# Side-chain replacements in a minibinder against an LprI-like domain

The target is the lysozyme inhibitor LprI-like N-terminal domain-containing protein from *Undibacterium*.

Target sequence: MRLPQLLLCLSLSVSSAGAWAQRAASGEDCFFIGGQADARTCLEQRVRDSDTLLQRTEADTSSMVLRWDDTPTNRGRVQRYMLSAGKQYLLYRKEQCELQAALAAGGTGGSHRRYLCILELNEQRILHLQGVQTSLQR

Starting binder: MIKLIKKLIKLIKKLIKVIKKIEKLEKKMEKTAKTASKEEQQQQALELNRLRMEASQLRFQIAFTLQDIAFDN

The two are predicted to dock like this:
């Protein structure tokens, strides 16, 4: 992949610096490198990075719930729903991304579709958790 | 192939518009950081989060379109 194309993709990610400093690559840049096998390997690494960021975001959100300036009852309720939503998210993510892989049918690219699906859903979950963090800072 | 390239161009144009909105809001938040009420700061942060969600959706639509182009689908 040529450096200008990489910089274009990274500049789109970097424009919101602060809490965005951790890399949570979207995966579209993986299609500017080599062939299909290289793109798959690139996407696999992006998934590992994305899962690491999700785990960090979940931990940060949970820590903020513990410090939330509200009643112990309300802190407990938010913590329970946050954990339950996380469990349901992983079950949903598994099935949804297998569906995306199956949409490749007998063709190639099923793994690429699965990985893109995981990246997309993880990023959406991370953004939702960041919205929760913002709400806890009232 | 032509349909996929036209779709990609349309998505990139939409993404650029959302990025410009994000940049405008970030500059506003920076300028008003010391004078904005806590409620206004929270509302701006939630709106920024919403715009980032929209940009994320567009970036992944672009990524899926690129994958379709790469596999000639």
């Amino acid at each position: 992949m040529r450096l200008p194309q990489l910089l274009l993709c990274l500049s789109l990610s970097v424009s919101s610096a602060g809490a965005w400093a951790q890399r949570a690559a979207s995966g579209e840049d993986c299609f500017f490198i080599g062939g299909q096998a290289d793109a798959r390997t690139c996407l696999e690494q992006r998934v590992r990075d994305s899962d690491t960021l999700l785990q960090r975001t979940e931990a940060d959100t949970s820590s903020m719930v513990l410090r939330w300036d509200d009643t112990p009852t309300n802190r407990g309720r938010v913590q329970r729903y946050m954990l339950s939503a996380g469990k349901q998210y992983l079950l949903y993510r598994k099935e949804q991304c297998e569906l995306q892989a199956a949409l490749a049918a007998g063709g190639t690219g099923g793994s690429h579709r699965r990985y893109l699906c995981i990246l997309e859903l993880n990023e959406q979950r991370i953004l939702h958790l960041q919205g929760v963090q913002t709400s806890l800072q009232r | 192939m032509i349909k996929l390239i036209k779709k990609l161009i349309k998505l990139i144009k939409k993404l650029i518009k959302v990025i410009k909105k994000i940049e405008k809001l970030e500059k506003k938040m920076e300028k008003t950081a010391k004078t904005a009420s806590k409620e206004e700061q929270q509302q701006q942060a939630l709106e920024l989060n919403r715009l980032r969600m929209e940009a994320s959706q567009l970036r992944f639509q672009i990524a899926f379109t690129l994958q379709d182009i790469a596999f000639d689908n």

All structures here are computed, and the effect of each replacement is inferred from those predictions rather than measured.

## K to S at position 38 and F to Y at position 64

This mutant is predicted to improve binding and becomes the template, the design on which further replacements are made. Binder position 38, in helix 2, has no stable contact with either side chain. Further along that helix, F64 lies against target L116 and C117. Y64 keeps L116, leans on R113 and hydrogen-bonds to E120. Adding a hydroxyl while keeping the ring plausibly suits this partly greasy, partly charged surface, though S38 may contribute.

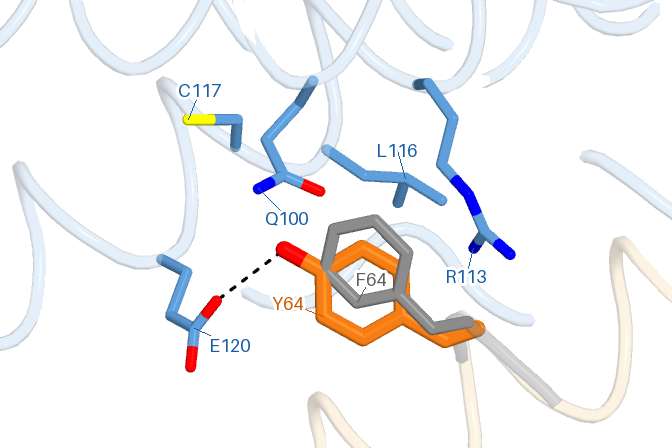
F to Y at position 64 near target R113, L116, C117 and E120, with the old side chain gray, the new one orange and target residues blue. Dashes in these pictures mark polar contacts in a single prediction; the description keeps to bonds found in a majority of the models.

## Y to E at position 64 and D to N at position 68

The pair is predicted to be very harmful. Binder E64 only grazes target L116, neutral N68 gives up the salt bridge to target R113, and the binder shifts. Losing both a ring and a charge pair could explain this, as could putting an acid near target E120.

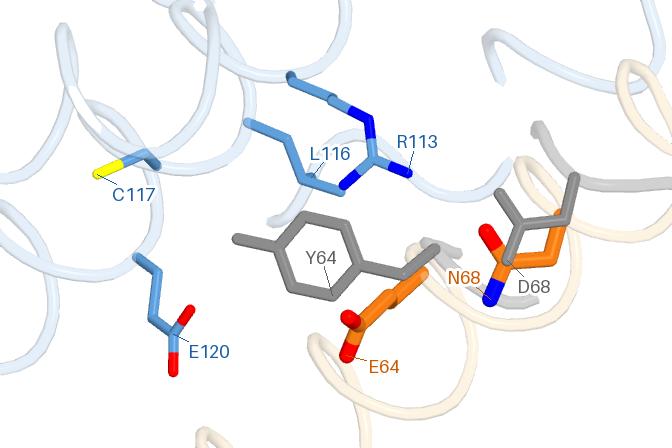
Y to E at position 64 and D to N at position 68, near target R113, L116 and E120.

## A to Q at position 33 and R to D at position 52

Predicted binding stays about level, so the template stands. Binder position 33, in helix 1, remains out of steady contact. In helix 2, R52 only brushes target G18 and L127, whereas D52 forms a salt bridge with target R23. The new charge pair brings no evident gain, perhaps because water competes for both partners.

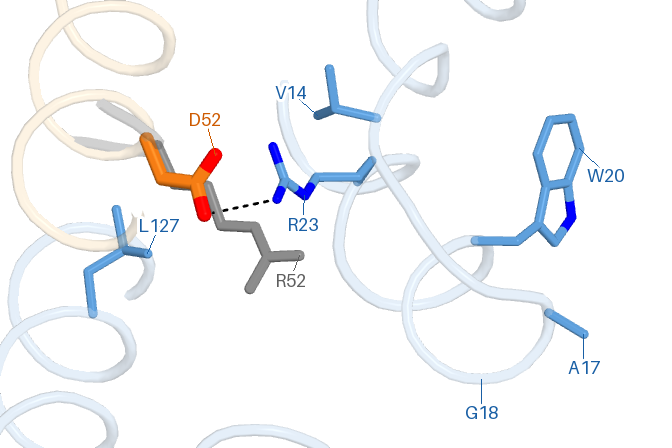
R to D at position 52, near target G18, R23 and L127.

## E to K at position 26 and Y to N at position 64

This mutant comes out far behind in the prediction. Binder position 26, in helix 1, loses only a faint touch on target G18. N64 scarcely reaches target L116 and E120, and the hydrogen bond disappears. A small polar side chain apparently cannot cover the surface that the ring does.

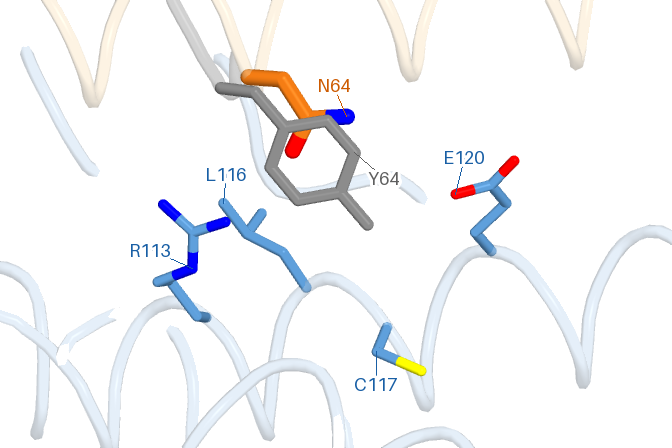
Y to N at position 64, near target R113, L116 and E120.

## N to L at position 49 and F to L at position 60

Together these are predicted to impair binding severely. Binder L49 still meets target L127, but cannot donate asparagine's hydrogen bond to its backbone. F60 spans target S26, L119, E120 and E123, while L60 reaches just L116 and E120. Binder Q42 and L46 also let go of target T134. Either replacement could be responsible.

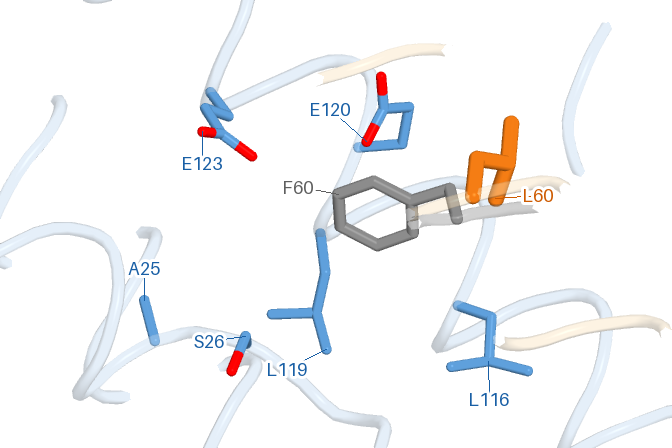
F to L at position 60, near target S26, L116, L119, E120 and E123.

## Q to A at position 42 and R to A at position 59

The prediction puts this mutant well behind the template. Binder A42 still touches target R138 but loses the hydrogen bond to the T134 backbone. R59 ties two parts of the target together, through a hydrogen bond to the Q22 backbone and a salt bridge with E123. A59 does neither, so the loss of polar anchors is the likely cause.

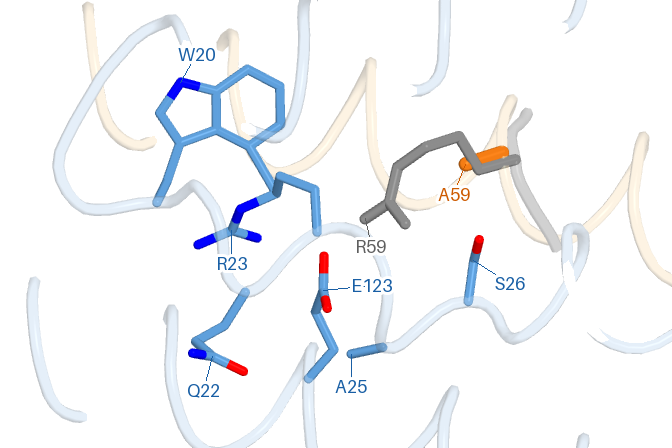
R to A at position 59, near target Q22, S26 and E123.

## Q to I at position 42 and R to Y at position 59

These replacements are predicted to be harmful. Binder I42 merely skims target T134, Q137 and R138. Y59 finds a hydrogen bond to the target E28 backbone, but has no positive charge for E123. The new bond may partly compensate, since the setback is smaller than with the alanines.

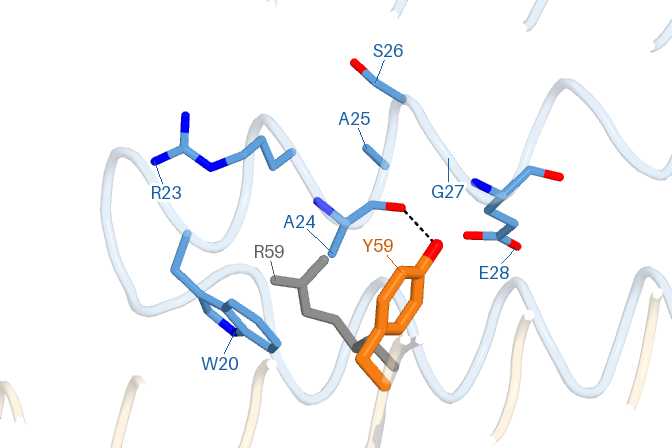
R to Y at position 59, near target S26, G27 and E28.

## A to Q at position 33 and Y to D at position 64

This combination is predicted to impair binding greatly. No reliable bound arrangement emerges, so the new contacts cannot be read. Binder Q33 was tolerated earlier, which casts suspicion on D64, a short acid replacing a ring beside target E120.

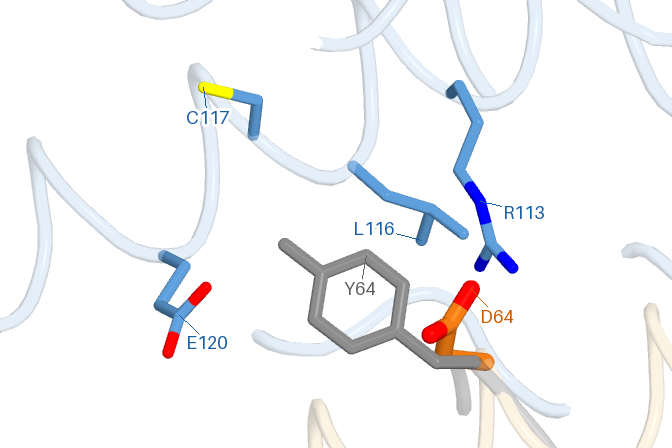
Y to D at position 64, laid onto the template's pose near target R113, L116 and E120.

## E to K at position 26 and Y to F at position 64

The mutant comes out behind in the prediction. Binder K26 again makes no lasting contact. F64 rests against target Q100, R113, L116 and C117, but lacks the hydroxyl for E120. With K26 present in both mutants, phenylalanine fares better than asparagine, suggesting that the ring matters most and the hydroxyl may add to it.

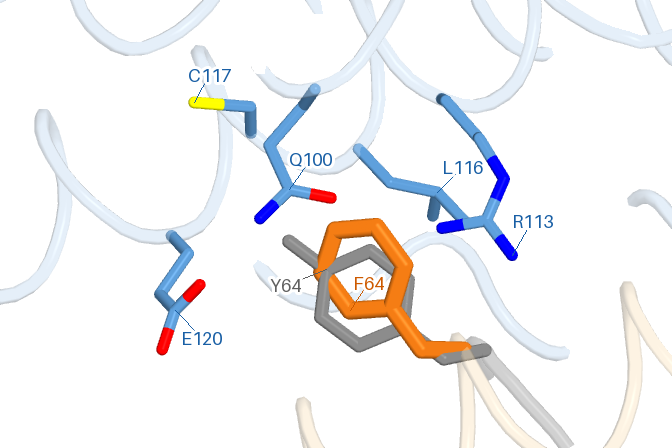
Y to F at position 64, near target Q100, R113, L116, C117 and E120.

## E to D at position 26 and F to L at position 71

Binding is predicted to suffer. Binder D26 loses the marginal contact with target G18. Near the end of helix 2, F71 covers target F31, Q36, G109 and H112, whereas L71 reaches only T108 in a loop. A broad ring probably fills this site better than a branched chain.

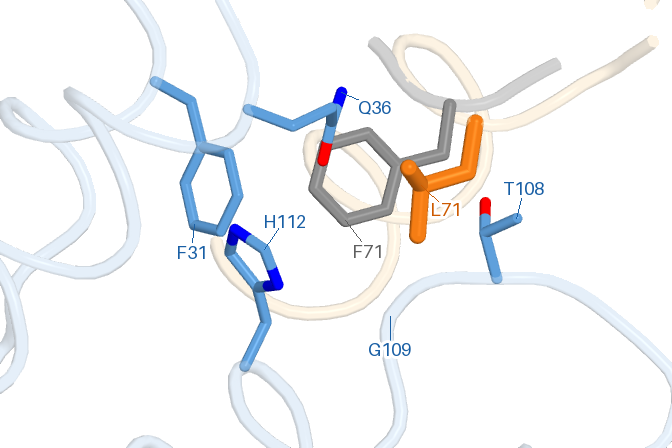
F to L at position 71, near target F31, Q36, T108, G109 and H112.

## A to G at position 33 and Q to I at position 67

The pair is predicted to be harmless, but offers no gain and is not kept. Binder G33 makes no steady contact. I67 gives up glutamine's hydrogen bonds to target R113 and the G109 backbone, yet nestles among F31, H112, R113 and L116. Nonpolar contact seems able to substitute for those bonds.

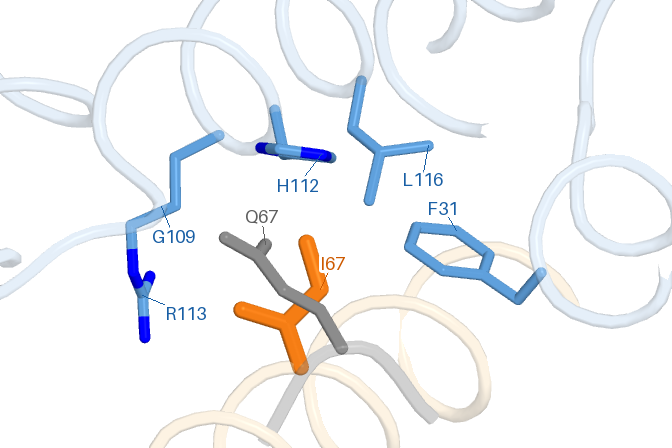
Q to I at position 67, near target F31, G109, H112, R113 and L116.

## Q to T at position 42 and F to M at position 60

These are predicted to be strongly harmful. The shorter binder T42 touches target R138 but misses the T134 backbone. Of the phenylalanine's partners, M60 retains only target E120. Like leucine, flexible methionine seems a poor substitute for the ring, although the accompanying replacement again clouds the cause.

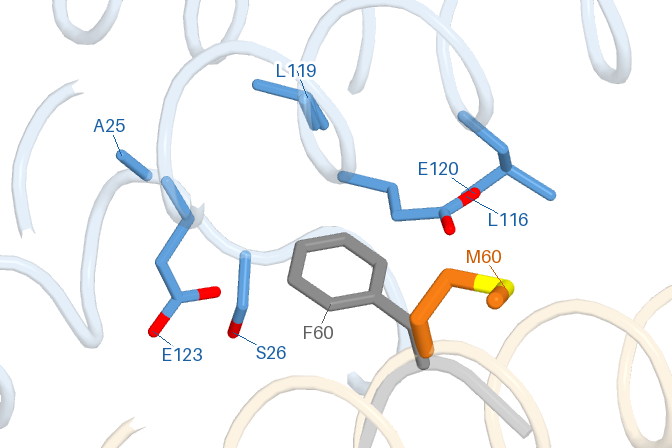
F to M at position 60, near target S26, L119, E120 and E123.

## R to L at position 59 and A to F at position 63

This mutant falls far behind in the prediction, with no trustworthy placement on the target. Binder L59 cannot form arginine's salt bridge with target E123. A63 sits close against target E28, where a large ring may not fit, but both explanations are conjecture.

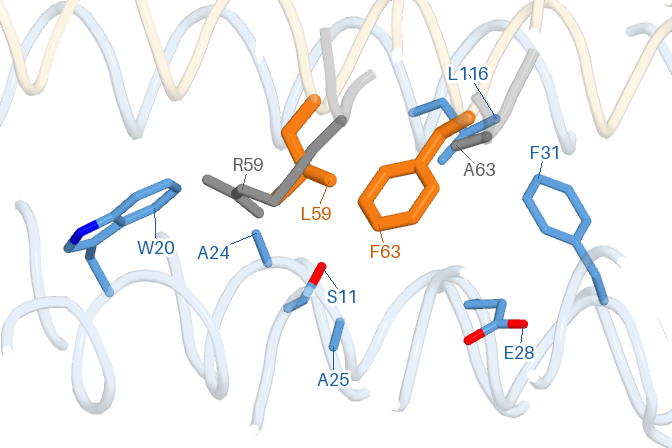
R to L at position 59 and A to F at position 63, near target W20, E28, F31 and L116.

## R to I at position 59 and Y to F at position 64

A large loss of binding is predicted, and the docking is too uncertain to interpret. The replacements remove the binder groups that bond to target Q22, E123 and E120. F64 has previously supported a bound arrangement, so losing R59 is probably the greater problem.

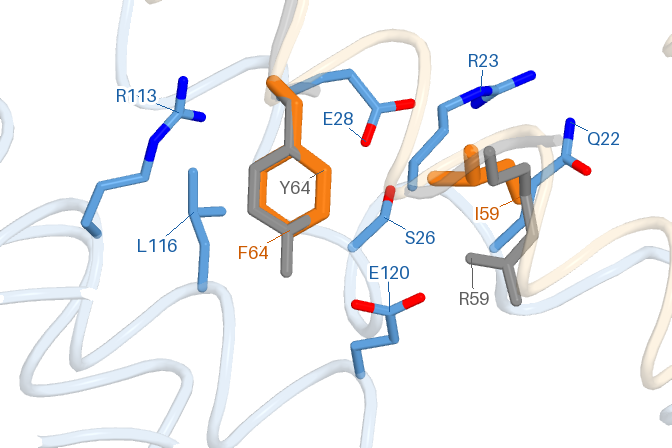
R to I at position 59 and Y to F at position 64, laid onto the template's pose near target Q22, E120 and E123.

## I to K at position 16 and L to F at position 46

This pair is predicted to be helpful and becomes the new template. Binder K16, in helix 1, lightly brushes target S11 and V14. In helix 2, L46 meets only target T134, while F46 spreads across G131, T134 and S135. Glycine leaves an open patch on a helix that a flat ring can cover, making F46 the likelier contributor, though it is not tested alone.

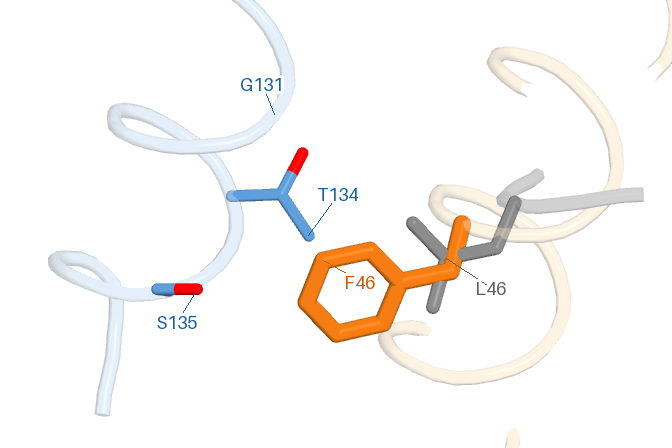
L to F at position 46, near target G131, T134 and S135.

## Q to L at position 42 and R to Q at position 59

The prediction places this mutant far behind the new template. Binder L42 touches target T134 without a hydrogen bond. Q59 is polar but uncharged, and hardly meets target E123. The binder shifts, and its Y64 loses contact with target R113 and E120. Polarity alone appears insufficient at position 59, though L42 may share the blame.

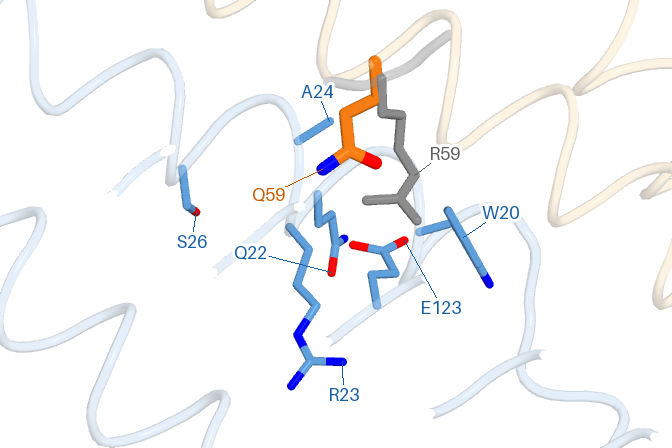
R to Q at position 59, near target W20, R23 and E123.

## Q to L at position 67 and A to F at position 70

These replacements are predicted to improve binding and are kept. Binder L67 trades hydrogen bonds for a snug fit against target F31, H112, R113 and L116. A70 hardly reaches target F31, whereas F70 extends over F31, G35, Q36 and A39. A similar trade with I67 made little difference, which hints that the new ring supplies the gain. Binder Y64 loses its bond to target E120, so that bond seems dispensable here.

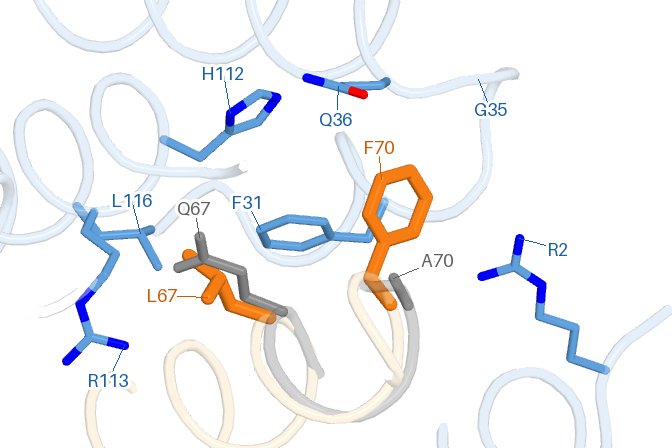
Q to L at position 67 and A to F at position 70, near target F31, G35, Q36, H112, R113 and L116.

## The resulting design

The best design carries K16, S38, F46, Y64, L67 and F70. It comes out far ahead of the start in the prediction, with a confidently modelled interface.

Final binder: MIKLIKKLIKLIKKLKKVIKKIEKLEKKMEKTAKTASSEEQQQQAFELNRLRMEASQLRFQIAYTLLDIFFDN

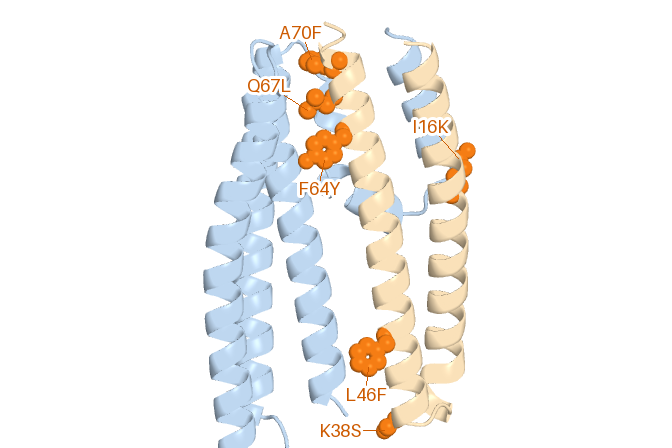
The final complex, with the target pale blue, the binder pale orange and side chains that differ from the start as orange spheres.

## What this target wants from a binder

The predictions favor an interface carried mainly by binder helix 2, with aromatic rings along it. F46 covers the target's G131 patch, F60 lies across L119, E120 and E123, and Y64 rests on L116. Binder L67, F70 and F71 cover the region around target F31, Q36 and H112.

They also favor keeping the binder's polar anchors: R59 for target E123 and Q22, D68 for R113, and Q42 and N49 for the backbone at T134 and L127. Because replacements come in pairs, these individual roles remain inferences. Binder positions 33 and 52 appear more forgiving.

The changes to avoid, by these predictions, are small polar or acidic residues at binder position 64, nonaromatic ones at 60 and 71, uncharged ones at 59, and possibly bulky ones at 63.